# Nanobody swaps against the NatC auxiliary subunit Naa38

The target was N-alpha-acetyltransferase 38, a NatC auxiliary subunit from Schizosaccharomyces: MENGEILLTSWLNRSVHIEIFDERKFIGKFLCTDREGAAILSNTTEYNKGFSRALGLVVIPGKHIKSFSVRA

The starting nanobody was: EVQLVESGGGLVEAGGSLRLSCVASGLTLSGYAVAWFRQVPGQEREFVSHISASGRRTYYADSVKGRFTISRDNAKNAMYLQMNELKPDDTAVYYCAAIYMVDTGGVYVPEKTFWGQGTQVTVSS

Co-folded model of the target and the binder:
């Protein structure tokens, strides 16, 4: 088990901020991850070029994730 | 009319097992990701498990990993949750959901979600 996977599982159920390479940003509750780094979020808000929309459950494949951080 | 009907809930002693079923009508489940959520009165619905439309990827909340197994049977238009090693903390109403996920440039977002009416699971100590 890689140290990176252990770190991500410690953030489960926390509010997280994910930026993807097309510069969209997602803020939501981190529900689940897999070994490839996919993130499943709930209660998610998508931010795209100054616009936002509320989404429910969102799946973000790990290959698209530019940054992943925990929100206070 | 779309309906998701859960069954298989009930009363079980701690350490026991239950298998929940969710059968869809009015939609073809094969095009949908499916998920289980659970809810204790006075609390928000809690994610339990998710299986992709293809069936290739499964996800579990940390609290159920190793004990619960999600599966789907597209020929029967159904999905299942096998629950083993049940604990009193697993007591809740369990809801199935069918989620039409769309790819928005590499991120899958829900376009439409259908919910079942729930089945009660009670685990006694």
């Amino acid at each position: 088990m890689e140290n990176g996977e252990i770190l991500l599982t410690s953030w489960l159920n926390r509010s997280v901020h994910i930026e993807i390479f097309d510069e969209r940003k997602f803020i939501g509750k981190f529900l689940c991850t897999d070994r490839e780094g996919a993130a499943i979020l709930s209660n998610t808000t998508e931010y795209n070029k100054g616009f936002s929309r509320a989404l429910g459950l969102v799946v973000i494949p790990g290959k698209h994730i530019k940054s992943f951080s925990v929100r206070a | 009319e779309v309906q998701l009907v859960e069954s298989g809930g009930g009363l079980v002693e701690a350490g026991g097992s239950l298998r929940l079923s969710c059968v869809a009508s009015g939609l073809t489940l094969s095009g949908y990701a499916v998920a289980w959520f659970r809810q204790v009165p006075g609390q928000e619905r809690e994610f339990v498990s998710h299986i992709s439309a293809s069936g290739r990827r499964t996800y579990y909340a940390d609290s159920v990993k190793g004990r619960f197994t999600i599966s789907r049977d597209n020929a029967k238009n159904a999905m299942y949750l096998q629950m083993n090693e049940l604990k009193p903390d697993d007591t809740a109403v369990y809801y199935c959901a069918a989620i039409y996920m769309v790819d928005t440039g590499g991120v899958y977002v829900p376009e439409k979600t259908f919910w079942g009416q729930g089945t009660q699971v009670t685990v006694s100590s």

The site lay mostly on the target's strands. The binder's CDR3 ran along target residues Leu55 to Pro61 and reached Arg24 and Phe26, while CDR2 faced target Cys32, Ile40 and the acidic Asp34 and Glu36. Numbering is sequential along each chain and follows no antibody scheme.

All structures and outcomes here are a model's predictions, plausible but untested by experiment. Each mutant was built on and compared with the reference, the best design up to that point.

## Tyr59Trp + Val107Trp

In CDR2, Tyr59 lay against target Cys32, Asp34 and Ile40 and hydrogen-bonded to Asp34. In CDR3, Val107 touched target Ile20, Phe26 and Ile60. Putting tryptophan at both was predicted to destabilize the complex. No reliable pose emerged, perhaps because at least one site lacked room for an indole.

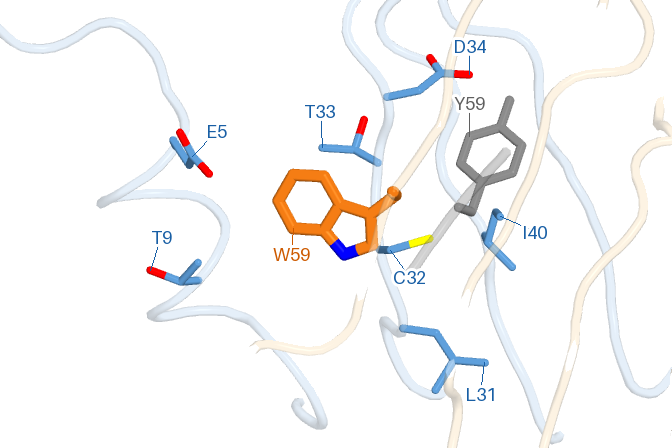
Tyr59Trp, with the old side chain gray, the new one orange, and target residues including Cys32, Asp34 and Ile40 blue. These views use one predicted model apiece and draw its polar contacts as dashes; the text goes by what most predictions agree on, which may be fewer bonds.

## Pro110Leu

Pro110 of CDR3 rested on target Gly56 and Leu57. With leucine there, predicted binding was reduced. The binder could not be placed with confidence, suggesting that a larger hydrophobic group did not compensate for losing the rigid ring.

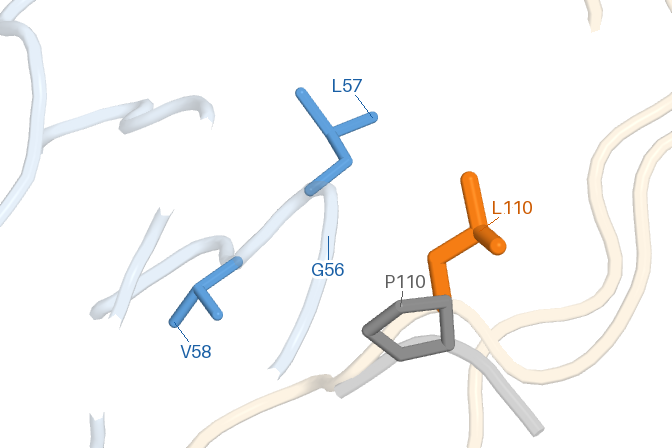
Pro110Leu beside target Gly56, Leu57 and Val58.

## Pro110Tyr

The same proline, over target Gly56 and Leu57, next became tyrosine. The calculation disfavored this swap. The pose was again uncertain, and an aromatic ring may have been too bulky so close to the target strand.

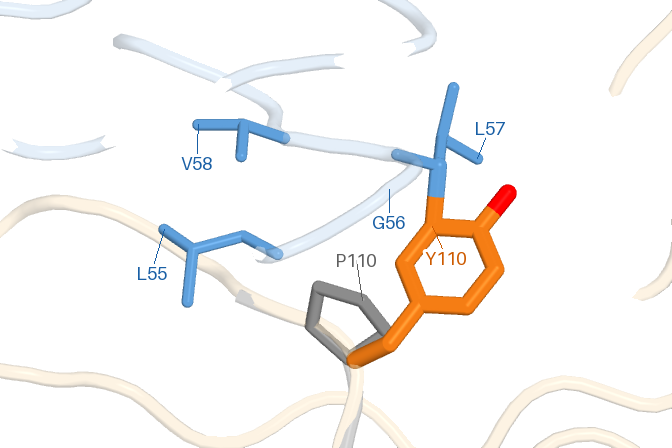
Pro110Tyr along target residues Leu55 to Val58.

## Tyr59Asn + Gly105Pro

These swaps removed the binder's ring from target Cys32, Asp34 and Ile40 and replaced a CDR3 glycine that grazed target Asp22 and Arg24. The mutant was predicted to bind more weakly. It had no dependable pose, and either lost packing or a loop constrained by proline could have been responsible.

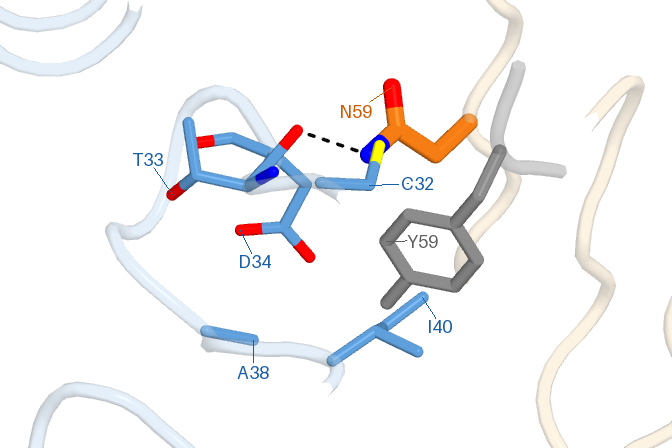
Tyr59Asn near target Cys32, Asp34 and Ile40.

## Thr104Glu + Lys112Glu

Within CDR3, Thr104 made backbone and side-chain hydrogen bonds to target Arg24, while Lys112 had no lasting target contact. Changing both to glutamate improved predicted binding, and the mutant became the reference.

Glu104 kept the backbone bond and formed a salt bridge with target Arg53, despite lying near the like-charged target Glu46. Glu112 found no steady partner, and binder Val107 lost contact with target Ile20. The salt bridge or the more negative overall charge may have helped, but the swaps were not tested separately.

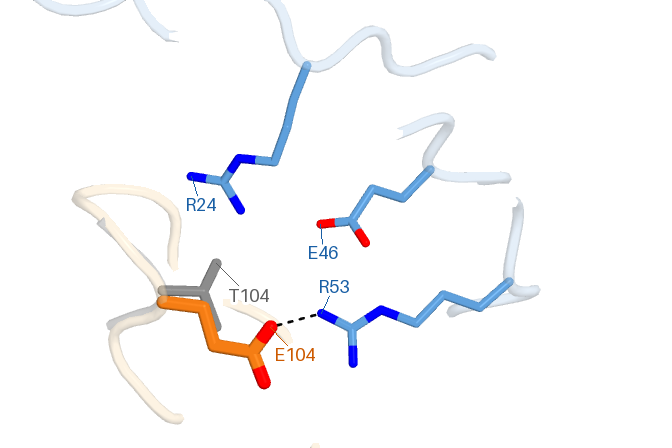
Thr104Glu among target Arg24, Glu46 and Arg53.

## Pro110Glu

Binder Pro110, still lying on target Gly56 and Leu57, was changed to glutamate. This was predicted to stabilize the complex, and the swap was carried forward.

Glu110 packed on target Leu57, paired with it backbone to backbone, and also hydrogen-bonded to its main chain through the side chain. Elsewhere, binder Asp62 settled on target Leu12 and binder Val109 left target Val58. Proline lacks the amide hydrogen used in strand pairing, so supplying one probably helped. Leucine and tyrosine had that hydrogen too, however, so the slender, polar side chain seemed to matter as well.

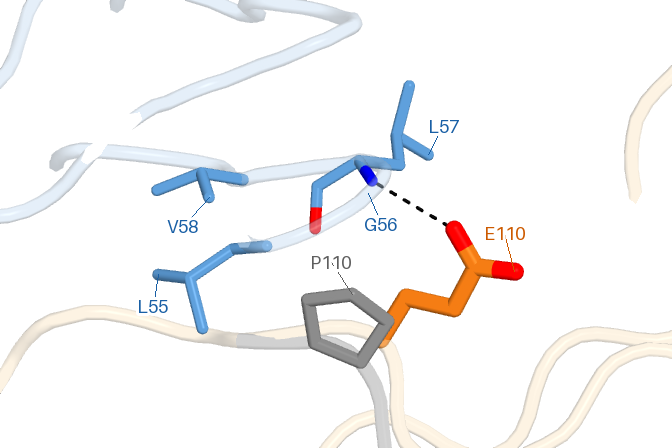
Pro110Glu alongside target residues Leu55 to Val58.

## Ile99Tyr + Gly105Glu

In the reference's CDR3, Ile99 only brushed target Leu57, and Gly105 now made a backbone hydrogen bond to target Arg24. The double swap was strongly disfavored by the calculation. No trustworthy pose remained. The loop may have needed glycine's flexibility, although the larger residue at 99 could also have interfered.

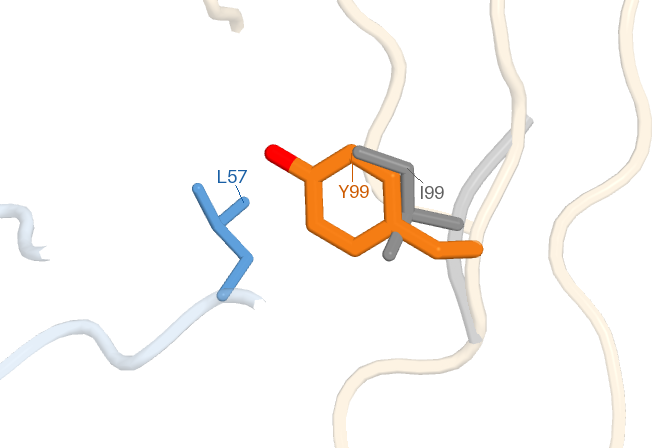
Ile99Tyr near target Leu57, with the mutant laid onto the earlier design's pose.

## Tyr59His + Val107Ile

Binder Tyr59 covered target Cys32, Asp34 and Ile40, and binder Val107 sat against target Phe26 and Ile60. Predicted binding was reduced with histidine and isoleucine in their places. Both kept those partners, His59 added a hydrogen bond to target Asp34, and binder Ile99 gained packing on target Leu57. The contacts therefore did not explain the loss.

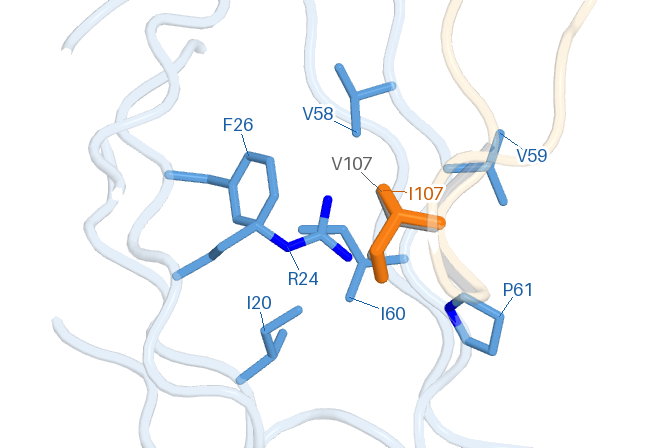
Val107Ile amid target residues including Ile20, Phe26 and Ile60.

## Glu104Gln + Val107Arg

One swap neutralized binder Glu104, the partner of target Arg24 and Arg53, and the other replaced the valine on target Phe26 and Ile60. The resulting nanobody was predicted to bind far more weakly. Its position was unresolved. The likelier cause was arginine, since a long, charged side chain is costly to bury against a hydrophobic patch.

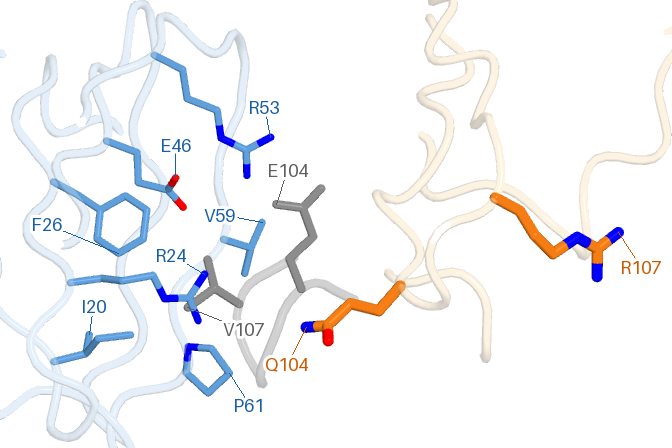
Glu104Gln + Val107Arg laid onto the earlier design's pose, near target Arg24, Phe26 and Arg53.

## Glu104Tyr

Here binder Glu104, bridged to target Arg53 and close to target Glu46, was changed alone. Predicted binding was essentially unchanged, and the reference kept glutamate. Tyr104 retained the backbone bond to target Arg24 and leaned on Arg53. That packing, with relief of the repulsion from Glu46, may have offset the lost salt bridge.

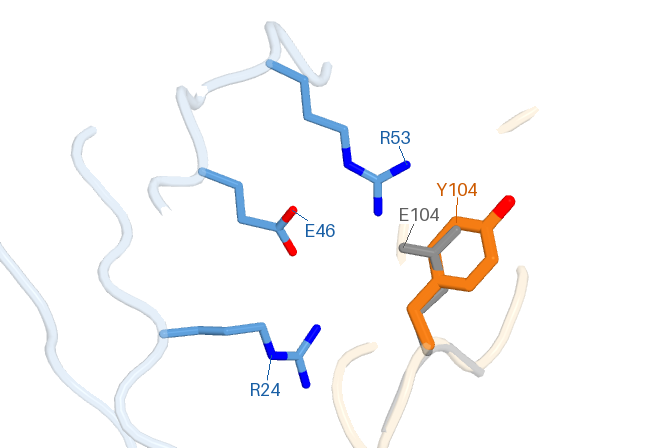
Glu104Tyr with target Arg24, Glu46 and Arg53.

## Arg57Lys + Thr113Met

Arg57 in CDR2 formed salt bridges with target Asp34 and Glu36, whereas Thr113 in CDR3 had no regular target partner. The calculation favored this pair of swaps, which gave the new reference. Lys57 kept only the bridge to Glu36, Met113 made no steady contact, and binder Asp62 came away from target Leu12. Nothing in these contacts accounted for the gain, and neither swap could be credited alone.

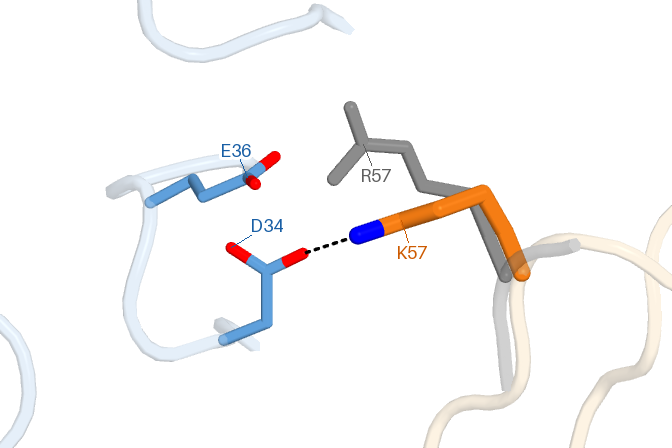
Arg57Lys facing target Asp34 and Glu36.

## Val107Leu + Tyr108Val

Binder Val107 contacted target Phe26 and Ile60. Its neighbor Tyr108 paired with the backbone of target Val59 and packed against Val59 and Pro61. Replacing both was predicted to destabilize the complex greatly.

The binder shifted, leaving Leu107 without a steady partner and Val108 on target Leu55. Binder Glu104 lost its bond to target Arg24, and binder His50 its packing on target Ile40. One or both original side chains probably held CDR3 in register.

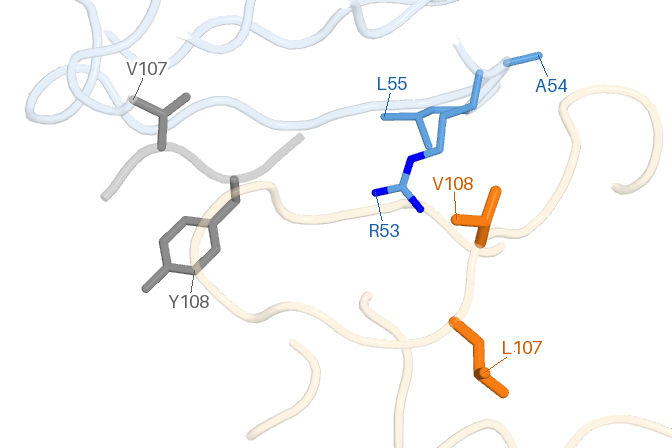
Val107Leu + Tyr108Val near target Arg53, Ala54 and Leu55, with the old binder laid onto the new pose.

## Glu110Ala

This swap trimmed binder Glu110, which engaged target Leu57 through both backbone and side chain. The mutant was predicted to bind more weakly. Ala110 preserved the backbone pairing and packing but lost the side-chain hydrogen bond, suggesting that glutamate offered more than a free backbone amide.

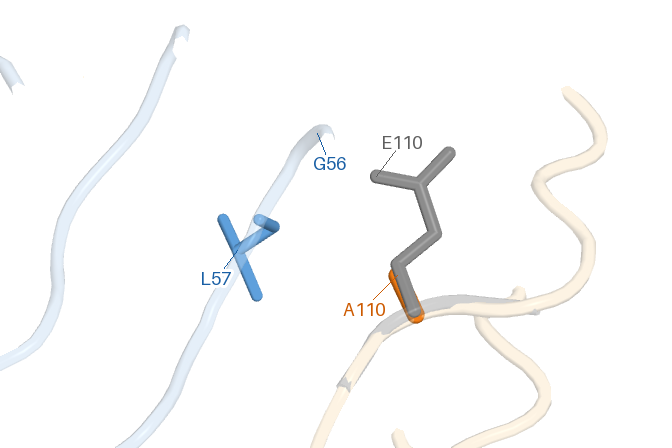
Glu110Ala next to target Gly56 and Leu57.

## Tyr100Gly + Gly105Ser

Tyr100 in CDR3 had no persistent target contact, and Gly105 made its backbone bond to target Arg24. Predicted binding was sharply reduced when both were swapped. The model settled on no clear pose. Removing the ring may have loosened the loop from within, or serine may have disturbed its shape at 105.

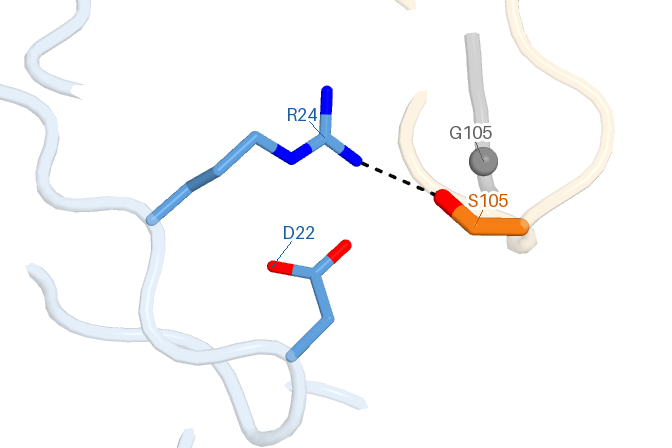
Gly105Ser near target Asp22 and Arg24.

## Lys57Arg + Glu110Ala

Binder Lys57, bridged to target Glu36, reverted to arginine, while binder Glu110, on target Leu57, became alanine. The combination was disfavored by the calculation. Arg57 regained the bridge to target Asp34, and Ala110 again lacked the side-chain hydrogen bond. Since alanine alone had also been disfavored, it could have accounted for this result.

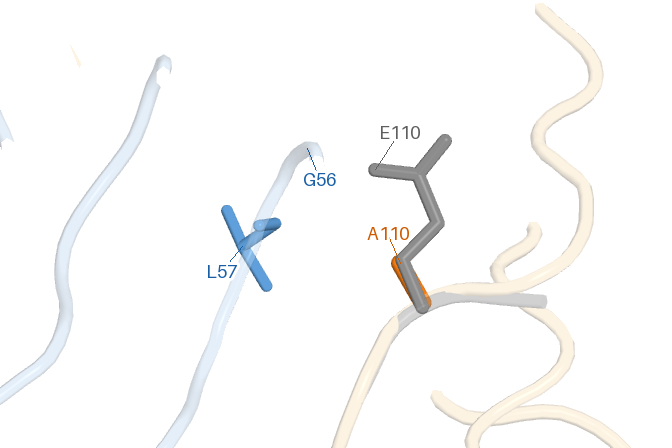
Glu110Ala in the double mutant, with target Gly56 and Leu57.

## Glu104Gln + Val109Phe

In CDR3, Glu104 engaged target Arg24 and Arg53, and Val109 rested on target Leu55. These swaps left predicted binding about the same, so the reference stood.

Gln104 kept the backbone bond to Arg24 and hydrogen-bonded to Arg53, while Phe109 spanned Arg53 and Leu55. Binder Lys65 gained a hydrogen bond to the backbone of target Thr33, but binder Tyr108 lost its packing on target Val59. Gains and losses may have canceled.

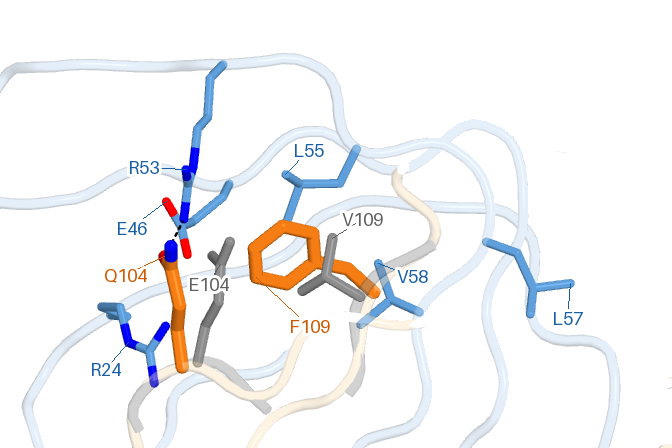
Glu104Gln + Val109Phe with target residues including Arg24, Arg53 and Leu55.

## Gly106Ala + Val109Pro

Gly106 of CDR3 lightly touched target Pro61 and His64, and Val109 lay on target Leu55. Together the swaps were predicted to destabilize the complex severely. No credible pose was found. Proline may have distorted the segment that paired with the target strand, or alanine may have strained the preceding loop.

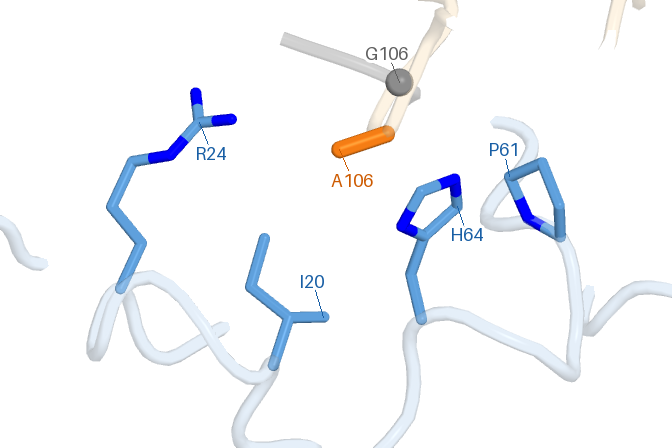
Gly106Ala near target Ile20, Arg24, Pro61 and His64.

## Arg57Lys + Thr104Glu + Pro110Glu + Lys112Glu + Thr113Met

The best design carried these five swaps: EVQLVESGGGLVEAGGSLRLSCVASGLTLSGYAVAWFRQVPGQEREFVSHISASGRKTYYADSVKGRFTISRDNAKNAMYLQMNELKPDDTAVYYCAAIYMVDEGGVYVEEEMFWGQGTQVTVSS

It was predicted to bind far more tightly than the starting nanobody, and its interface was modelled with confidence. The framework also took part, with Phe47 on target Leu31 and Cys32, and salt bridges from Glu44 to target Lys29 and from Lys65 to target Glu5.

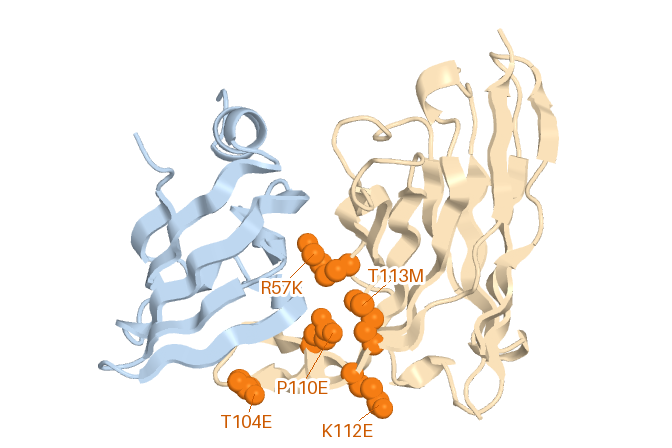
The final complex, with the target pale blue, the binder pale orange and the side chains that differ from the start as orange spheres.

## What this target wants from a binder

The predictions favored a CDR3 that pairs with the target's strand, with the backbones of binder positions 108 and 110 bonded to target Val59 and Leu57. Glutamate was the best residue tried at 110, apparently because its side chain also reached the target backbone. Around this pairing, the favored designs kept a compact Val107 on target Phe26 and Ile60 and an aromatic Tyr108 over target Val59 and Pro61. In CDR2 they kept Tyr59 on target Cys32 and Ile40, and a positive residue at 57 facing target Glu36.

Binder position 104 was more permissive: glutamate, tyrosine and, alongside Phe109, glutamine fared similarly, each keeping the backbone bond to target Arg24 and reaching target Arg53.

The predictions argued against leucine, tyrosine or alanine at binder position 110. They also disfavored every mutant that replaced binder Tyr59, Gly105, Gly106, Val107 or Tyr108, or put proline at 109. Those swaps always came in pairs, so the case for each individual position is less certain.